Q: The target is an anti-sigma factor antagonist from a Bacillota bacterium: MDIAIRRKRNALIVSLDGELDLATAAEVKERVDAALAANAKVNHLIWDLEKVGFIDSSGLAVLLGRYKEIQARSGKVIALRALEPVRRVLTMAGMERIMQFADTEEQALAQIGGKR

The starting antibody Fv is: VH: QVQLLESGGKLVKPGGSLRLSCAASGFTFRDAAMIWIRQAPGKGLEWISYISGRRGKKIYADSLMGRFTISRDNAKNSLYLQMNSLRTEDTAVYYCARVYFGSDGEVGYDDDSDHWGQGTLVTVSS VL: DIVMTQSPLSLPVTPGEPASISCRSSQSLEDDDGINLLEWYLQKPGQSPQLLIYLVAMRVSGVPDRFSGSGSGTDFTLKISRVEAEDAGVYYCMQIYKSHMTFGGGTKVEIK

Backbone model:
Amino acid sequence: MDIAIRRKRNALIVSLDGELDLATAAEVKERVDAALAANAKVNHLIWDLEKVGFIDSSGLAVLLGRYKEIQARSGKVIALRALEPVRRVLTMAGMERIMQFADTEEQALAQIGGKR
Amino acid sequence: QVQLLESGGKLVKPGGSLRLSCAASGFTFRDAAMIWIRQAPGKGLEWISYISGRRGKKIYADSLMGRFTISRDNAKNSLYLQMNSLRTEDTAVYYCARVYFGSDGEVGYDDDSDHWGQGTLVTVSS
Amino acid sequence: DIVMTQSPLSLPVTPGEPASISCRSSQSLEDDDGINLLEWYLQKPGQSPQLLIYLVAMRVSGVPDRFSGSGSGTDFTLKISRVEAEDAGVYYCMQIYKSHMTFGGGTKVEIK
């Protein structure tokens, strides 16, 4: 799993390349938690899922757990570029109740209300 | 339609080796995490190992460490289990399975045989 | 490894009546986010096991709403509100906490 984390304004953008599953979930959780702890002024989280080809229940737990932290910061969670079959898994898991979907980074940033 | 078909199960003597295969079709195999699970006669399910899709990261049950090796060939849509130093307690039906939560476009598909193969019997006996 | 203990081992049920299956783990399945990593499988007679429920309570697509899961920590329950003939089989709980999987011993649901 390749994990790239960057900050833009008050959002953390987490780009994942690989599977978000039993084998990778702990690493993704640790990396994102460390980044959120280091960036107390970040309110929002954007998951860039374009290169994620698979998510299982361990991966869904990672998404849900980070949603709880962002909700505590009064922020939003955005799923950016979630493609099939991942988009379907997220929809079937009811994740649209806790995150919004975006097709471009510009759209994702607009959904969190960030202006430059 | 999704299909998983195990093969290679047979009678082997203790200390022997055996390689199981699982042929996959009807889904994007290279993206799917795959598992091996076994069921000994008259007993419950036991997880053996897990392999991630594209990166091939492997995880094994602690009790089987060092004797079994999971592998995949994404070009051939095939999953493998190499079993070495076989013991009588390894006698079981061995299933390959994909980890999957959605349907392939149809709601209400309730025949879930496409998540698991039919199994292949390995018997370890003198 | 985490030990998963199911009860009852055998559960005869009259069609149309409810069923309840208990699963207990030797240690908490709750991660530091309060999320419990527990699944339920059904193995119908002569068939391979199928996933019914993940993350304690989330039904897989196509699983009837008469199936519901609940619980947290070390104590989990699968309920079937009105058992049908097609629900016969062996039910397994399974944990995936800390990157390992462990199945319970199974509960055989029989139609009387």

A: All structures and binding effects here come from computed models of the complex, not from measurements.

Q: Numbering each chain sequentially, with HC for the antibody's heavy chain and LC for its light chain, what does HC Y50Q do to affinity?

A: It lowers predicted affinity. In CDR-H2, HC Y50 hydrogen bonds to target D21 and rests against target D21, L22 and A23. Glutamine only grazes L22. It has a polar tip too, but probably lacks the reach and broad surface the ring provides. The starting design remains the baseline.

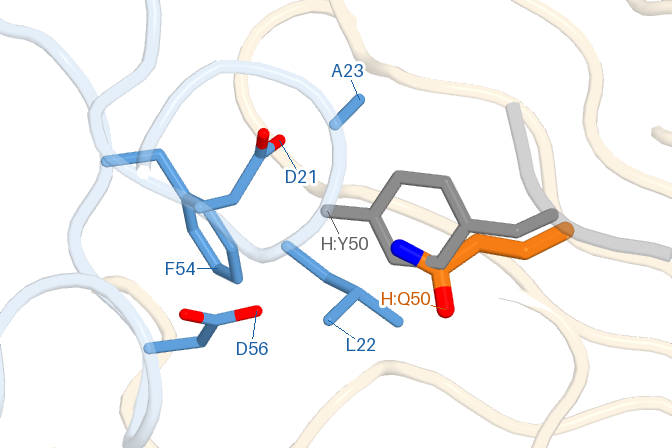
HC Y50Q is shown with the old side chain gray, the new one orange, and target D21, L22, A23, F54 and D56 blue. In every panel, a dashed line is a polar contact in that particular model; the text counts only contacts that most of the models share.

Q: Does the mutant with HC E106S and LC I96K gain or lose affinity?

A: It gains predicted affinity, and both mutations enter the baseline. LC I96 in CDR-L3 only brushes the target, whereas lysine lies against target L22, forms a salt bridge with target D56 and hydrogen bonds to target S57. HC position 106 in CDR-H3 has no stable contact before or after. A long, positive side chain reaching an acidic, polar patch is the likelier explanation, but neither mutation is tested alone.

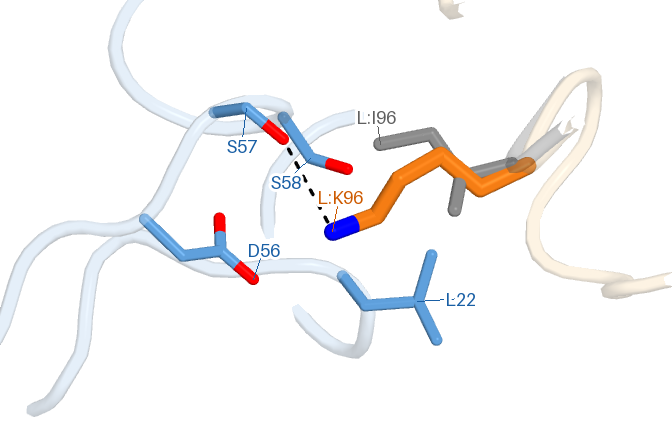
LC I96K is shown with target L22, D56, S57 and S58.

Q: Does the HC I59K mutant still hold onto the target as well as the baseline?

A: Yes, about as well in the predictions. Isoleucine and lysine at this CDR-H2 position both sit against target L22 and A23, so lysine's hydrocarbon stem may stand in for isoleucine. Its charge finds no partner, and the baseline keeps isoleucine.

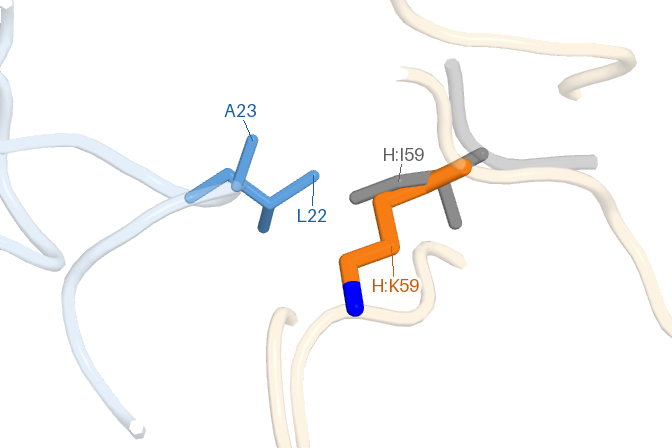
HC I59K is shown beside target L22 and A23.

Q: Is HC G105D with LC E39Y better, worse or a tie?

A: Far worse, as predicted. In the baseline, HC G105 in CDR-H3 skims target R88, and LC E39 in CDR-L1 hydrogen bonds to target S57. The mutant cannot be placed reliably on the target, so there are no new contacts to read. A bulky tyrosine might crowd the S57 site, but either mutation could be responsible. Neither is kept.

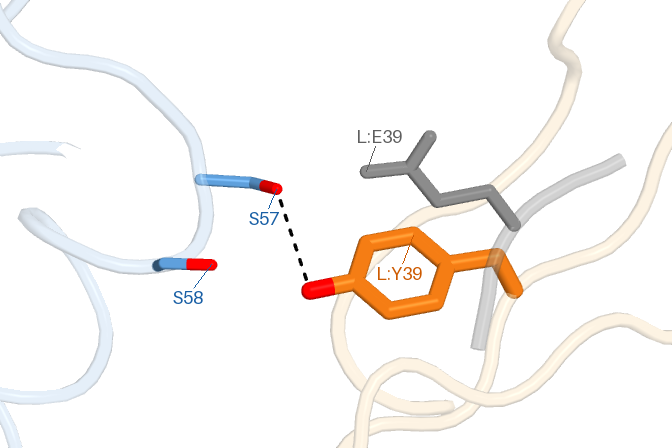
LC E39Y is shown with target S57 and S58.

Q: Would ordering HC G105N give me a better binder than I have now?

A: Yes, a better one is predicted, and it becomes the baseline. The glycine's faint touch on target R88 goes, and asparagine makes no lasting contact of its own. Elsewhere, LC L37 settles against target S58. The effect may be indirect, perhaps through the shape of CDR-H3, but the contacts at the mutated position don't explain it.

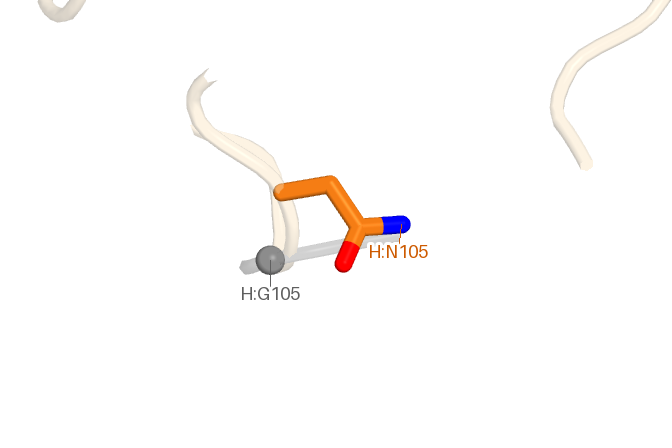
HC G105N is shown with no target residue near enough to draw.

Q: What do LC D32I and LC L37M together do to affinity?

A: They lower predicted affinity, so the baseline stands. Both are in CDR-L1. Isoleucine cannot keep the salt bridge from LC D32 to target K29, although LC D31 takes up that partner. Methionine retains the leucine's contact with target S58 and adds target S57, while HC Y50 loses its packing against target D21. Putting a hydrophobic side chain beside a charge may be costly, but the two mutations' effects can't be separated.

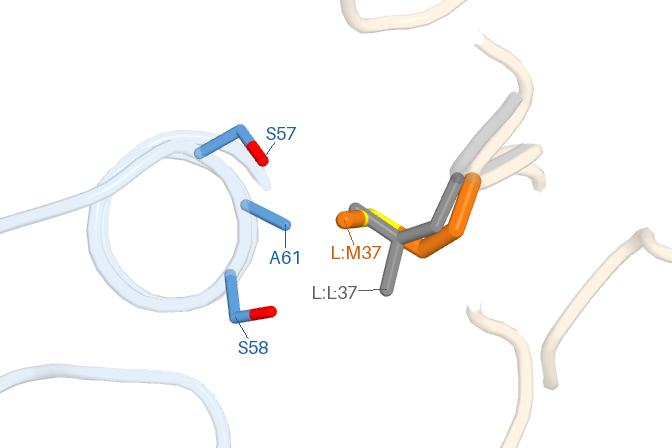
LC L37M is shown with target S57, S58 and A61.

Q: Does HC R55I with LC Y54Q gain or lose affinity?

A: It loses a great deal of predicted affinity and is set aside. HC R55 in CDR-H2 forms salt bridges with target D2 and D17 and hydrogen bonds to the D17 backbone. Isoleucine instead lies against target M1, G18 and E19, and its loop gains hydrogen bonds to E19. At framework position LC 54, glutamine touches target S57 as tyrosine does. Leaving an acidic patch with a nonpolar neighbor could account for the drop, as could removing the aromatic ring.

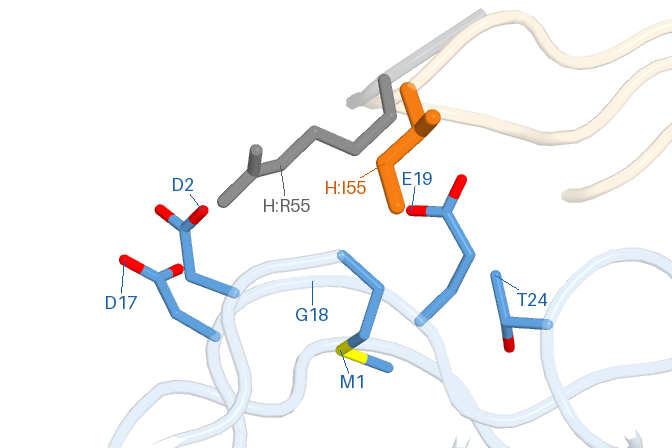
HC R55I is shown with target M1, D2, D17, G18 and E19.

Q: Does the LC L29V mutant hold on as well as the baseline?

A: Yes, its modelled binding is about the same. Neither side chain at this CDR-L1 position engages the target consistently, which probably explains why shortening it matters little. Elsewhere, HC F101 picks up target F54 and LC L37 lets go of target S58. The baseline is unchanged.

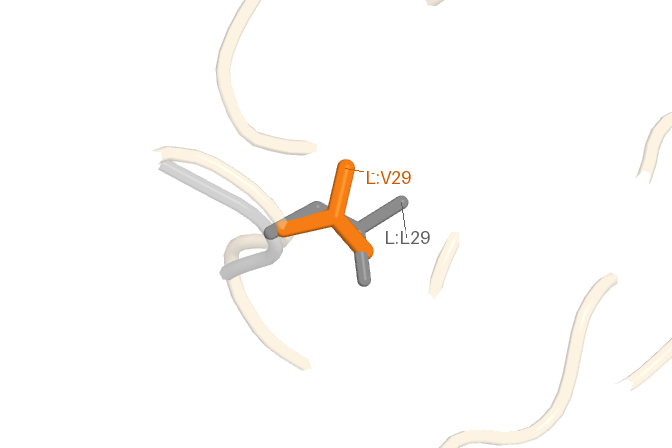
LC L29V is shown with no target residue within drawing range.

Q: How would you rate HC R55Q with LC G34S: better, worse or a tie?

A: A predicted tie, so neither is carried forward. Glutamine gives up the salt bridges to target D2 and D17, but hydrogen bonds to the target M1 backbone and, through its own backbone, to target E19. LC position 34 in CDR-L1 just brushes target K68 either way. HC K57 trades its hydrogen bond to target A23 for contact with target T24, and LC D32 comes near the like-charged target D33. The arginine's salt bridges thus look replaceable here, perhaps because another polar side chain takes over.

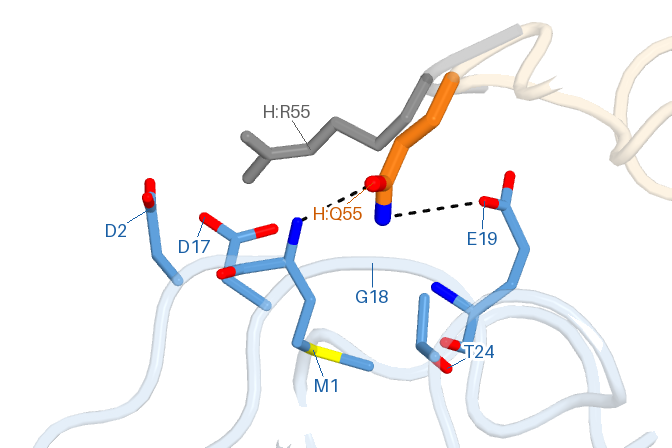
HC R55Q is shown with target M1, D2, D17, E19 and T24.

Q: Would HC Y50L with LC L37N give me a better binder?

A: No, a worse one is expected, and the baseline stays. Leucine keeps contact with target L22 but loses the tyrosine's hydrogen bond and packing at target D21. HC A33 also parts from target F54. LC N37 hydrogen bonds to target S58, where leucine simply rests against it. Given HC Y50Q, losing the tyrosine is a plausible cause, though this pair doesn't isolate it.

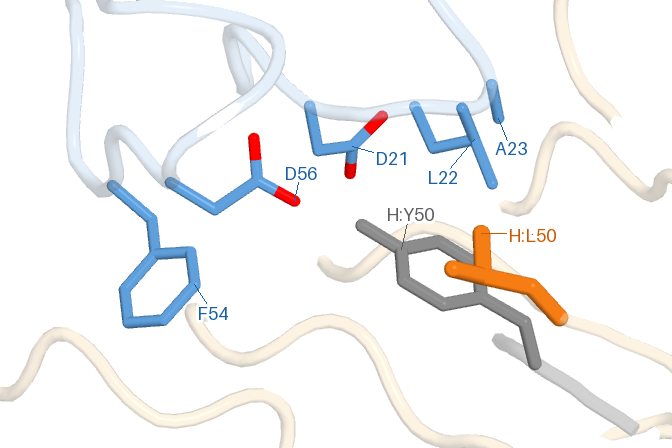
HC Y50L is shown with target D21, L22, A23, F54 and D56.

Q: What does HC S52D do to affinity?

A: It lowers computed affinity and is not kept. The small, neutral serine in CDR-H2 lightly touches target E19, D21 and A23. Aspartate puts a negative charge close to E19 and D21, where repulsion probably makes it a poorer fit.

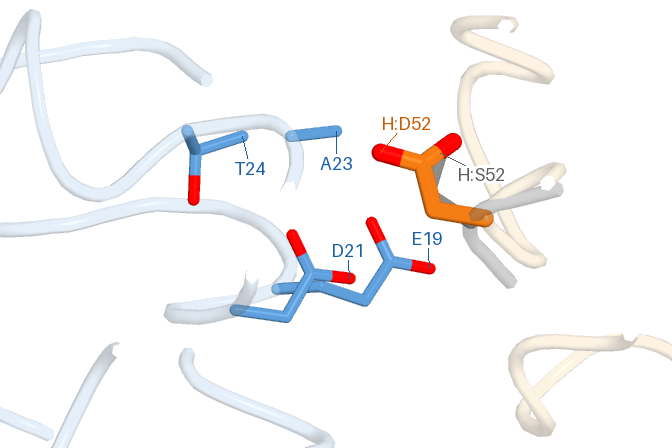
HC S52D is shown with target E19, D21, A23 and T24.

Q: Does the HC I59M mutant gain or lose affinity?

A: It loses predicted affinity, so isoleucine stays. Methionine still covers target L22 and A23, but packing is lost between HC Y50 and target D21, and between LC L37 and target S58. Lysine is also long and unbranched yet ties, so the local contacts offer no clear explanation.

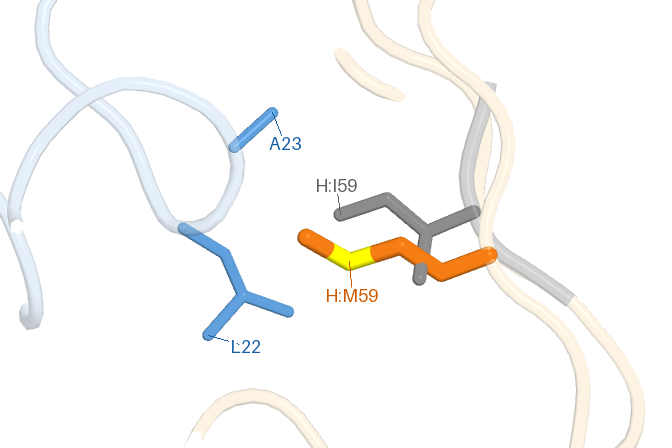
HC I59M is shown beside target L22 and A23.

Q: With HC Y50R and LC D33E, does the antibody hold on as well as before?

A: No, it is predicted to hold on far less well, and both are dropped. In the baseline, LC D33 in CDR-L1 lies against target G65, forms a salt bridge with target R66 and makes a backbone hydrogen bond with target K68. HC Y50 engages target D21 and L22. No trustworthy arrangement emerges for the mutant, so its contacts are unknown. The result fits a need for the tyrosine, but the longer glutamate may also contribute.

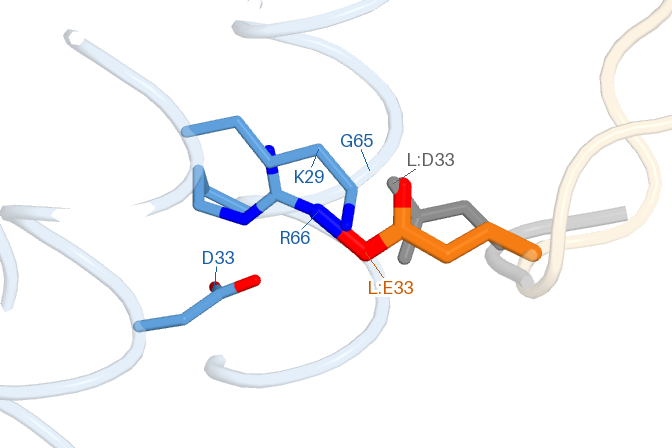
LC D33E is shown with the target's K29, D33, G65 and R66.

Q: Is HC D31Y with HC S52R better, worse or a tie?

A: Far worse by prediction, leaving the baseline in place. HC D31 in CDR-H1 only skims target G53 and F54, and HC S52 sits by target E19 and D21. The mutant's complex is too uncertain to interpret. Arginine would complement those acids in charge, but both replacements are much larger, and either might crowd the interface.

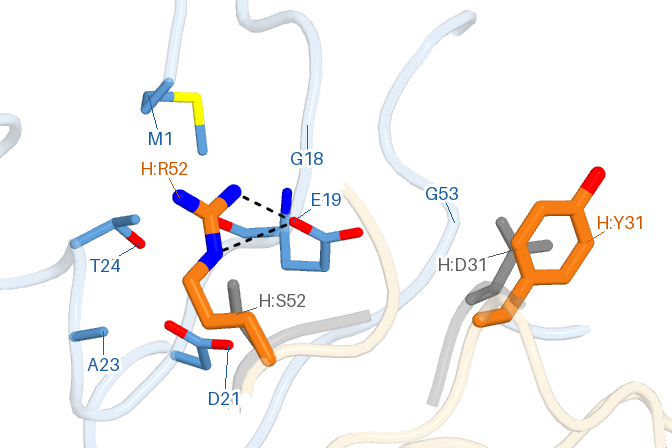
HC S52R and HC D31Y are shown with target residues including E19, D21, A23 and G53.

Q: Which design comes out best overall?

A: The one carrying HC E106S, HC G105N and LC I96K, which has a confidently modelled interface and is predicted to bind far better than the start: VH: QVQLLESGGKLVKPGGSLRLSCAASGFTFRDAAMIWIRQAPGKGLEWISYISGRRGKKIYADSLMGRFTISRDNAKNSLYLQMNSLRTEDTAVYYCARVYFGSDNSVGYDDDSDHWGQGTLVTVSS VL: DIVMTQSPLSLPVTPGEPASISCRSSQSLEDDDGINLLEWYLQKPGQSPQLLIYLVAMRVSGVPDRFSGSGSGTDFTLKISRVEAEDAGVYYCMQKYKSHMTFGGGTKVEIK

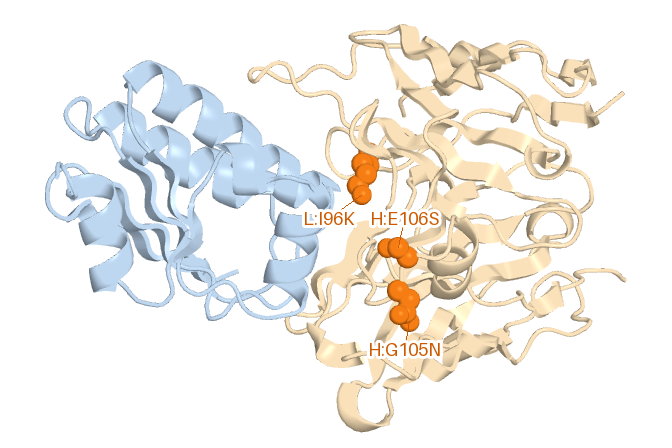
The whole final complex is shown with the target pale blue, the binder pale orange and the side chains that differ from the start as orange spheres.

Q: What does this target want from a binder?

A: The predictions favor tyrosine at HC 50, offering a ring to target L22 and a hydrogen bond to target D21. Nonpolar surface comes from HC I59 at target L22 and A23, where lysine is tolerated but methionine is not, and from HC A33 and HC V99 at target F54.

Around target S57, the favored design has HC F101 and LC Y54 for packing, and LC E39 and LC K96 for hydrogen bonds. That lysine's benefit is seen only together with HC E106S, and its salt bridge to target D56 does not persist in the final model. Asparagine is favored at HC 105 despite having no stable contact.

Charged target residues meet opposite charges: K29 pairs with LC D32, R66 with LC D33, and D2 and D17 with HC R55, though polar glutamine appears acceptable there.

The predictions argue against replacing HC Y50 or putting an acid at HC 52. With less certainty, because the mutations come in pairs, they also disfavor hydrophobic residues at HC 55 and LC 32, and bulky ones at HC 31, HC 52 and LC 39.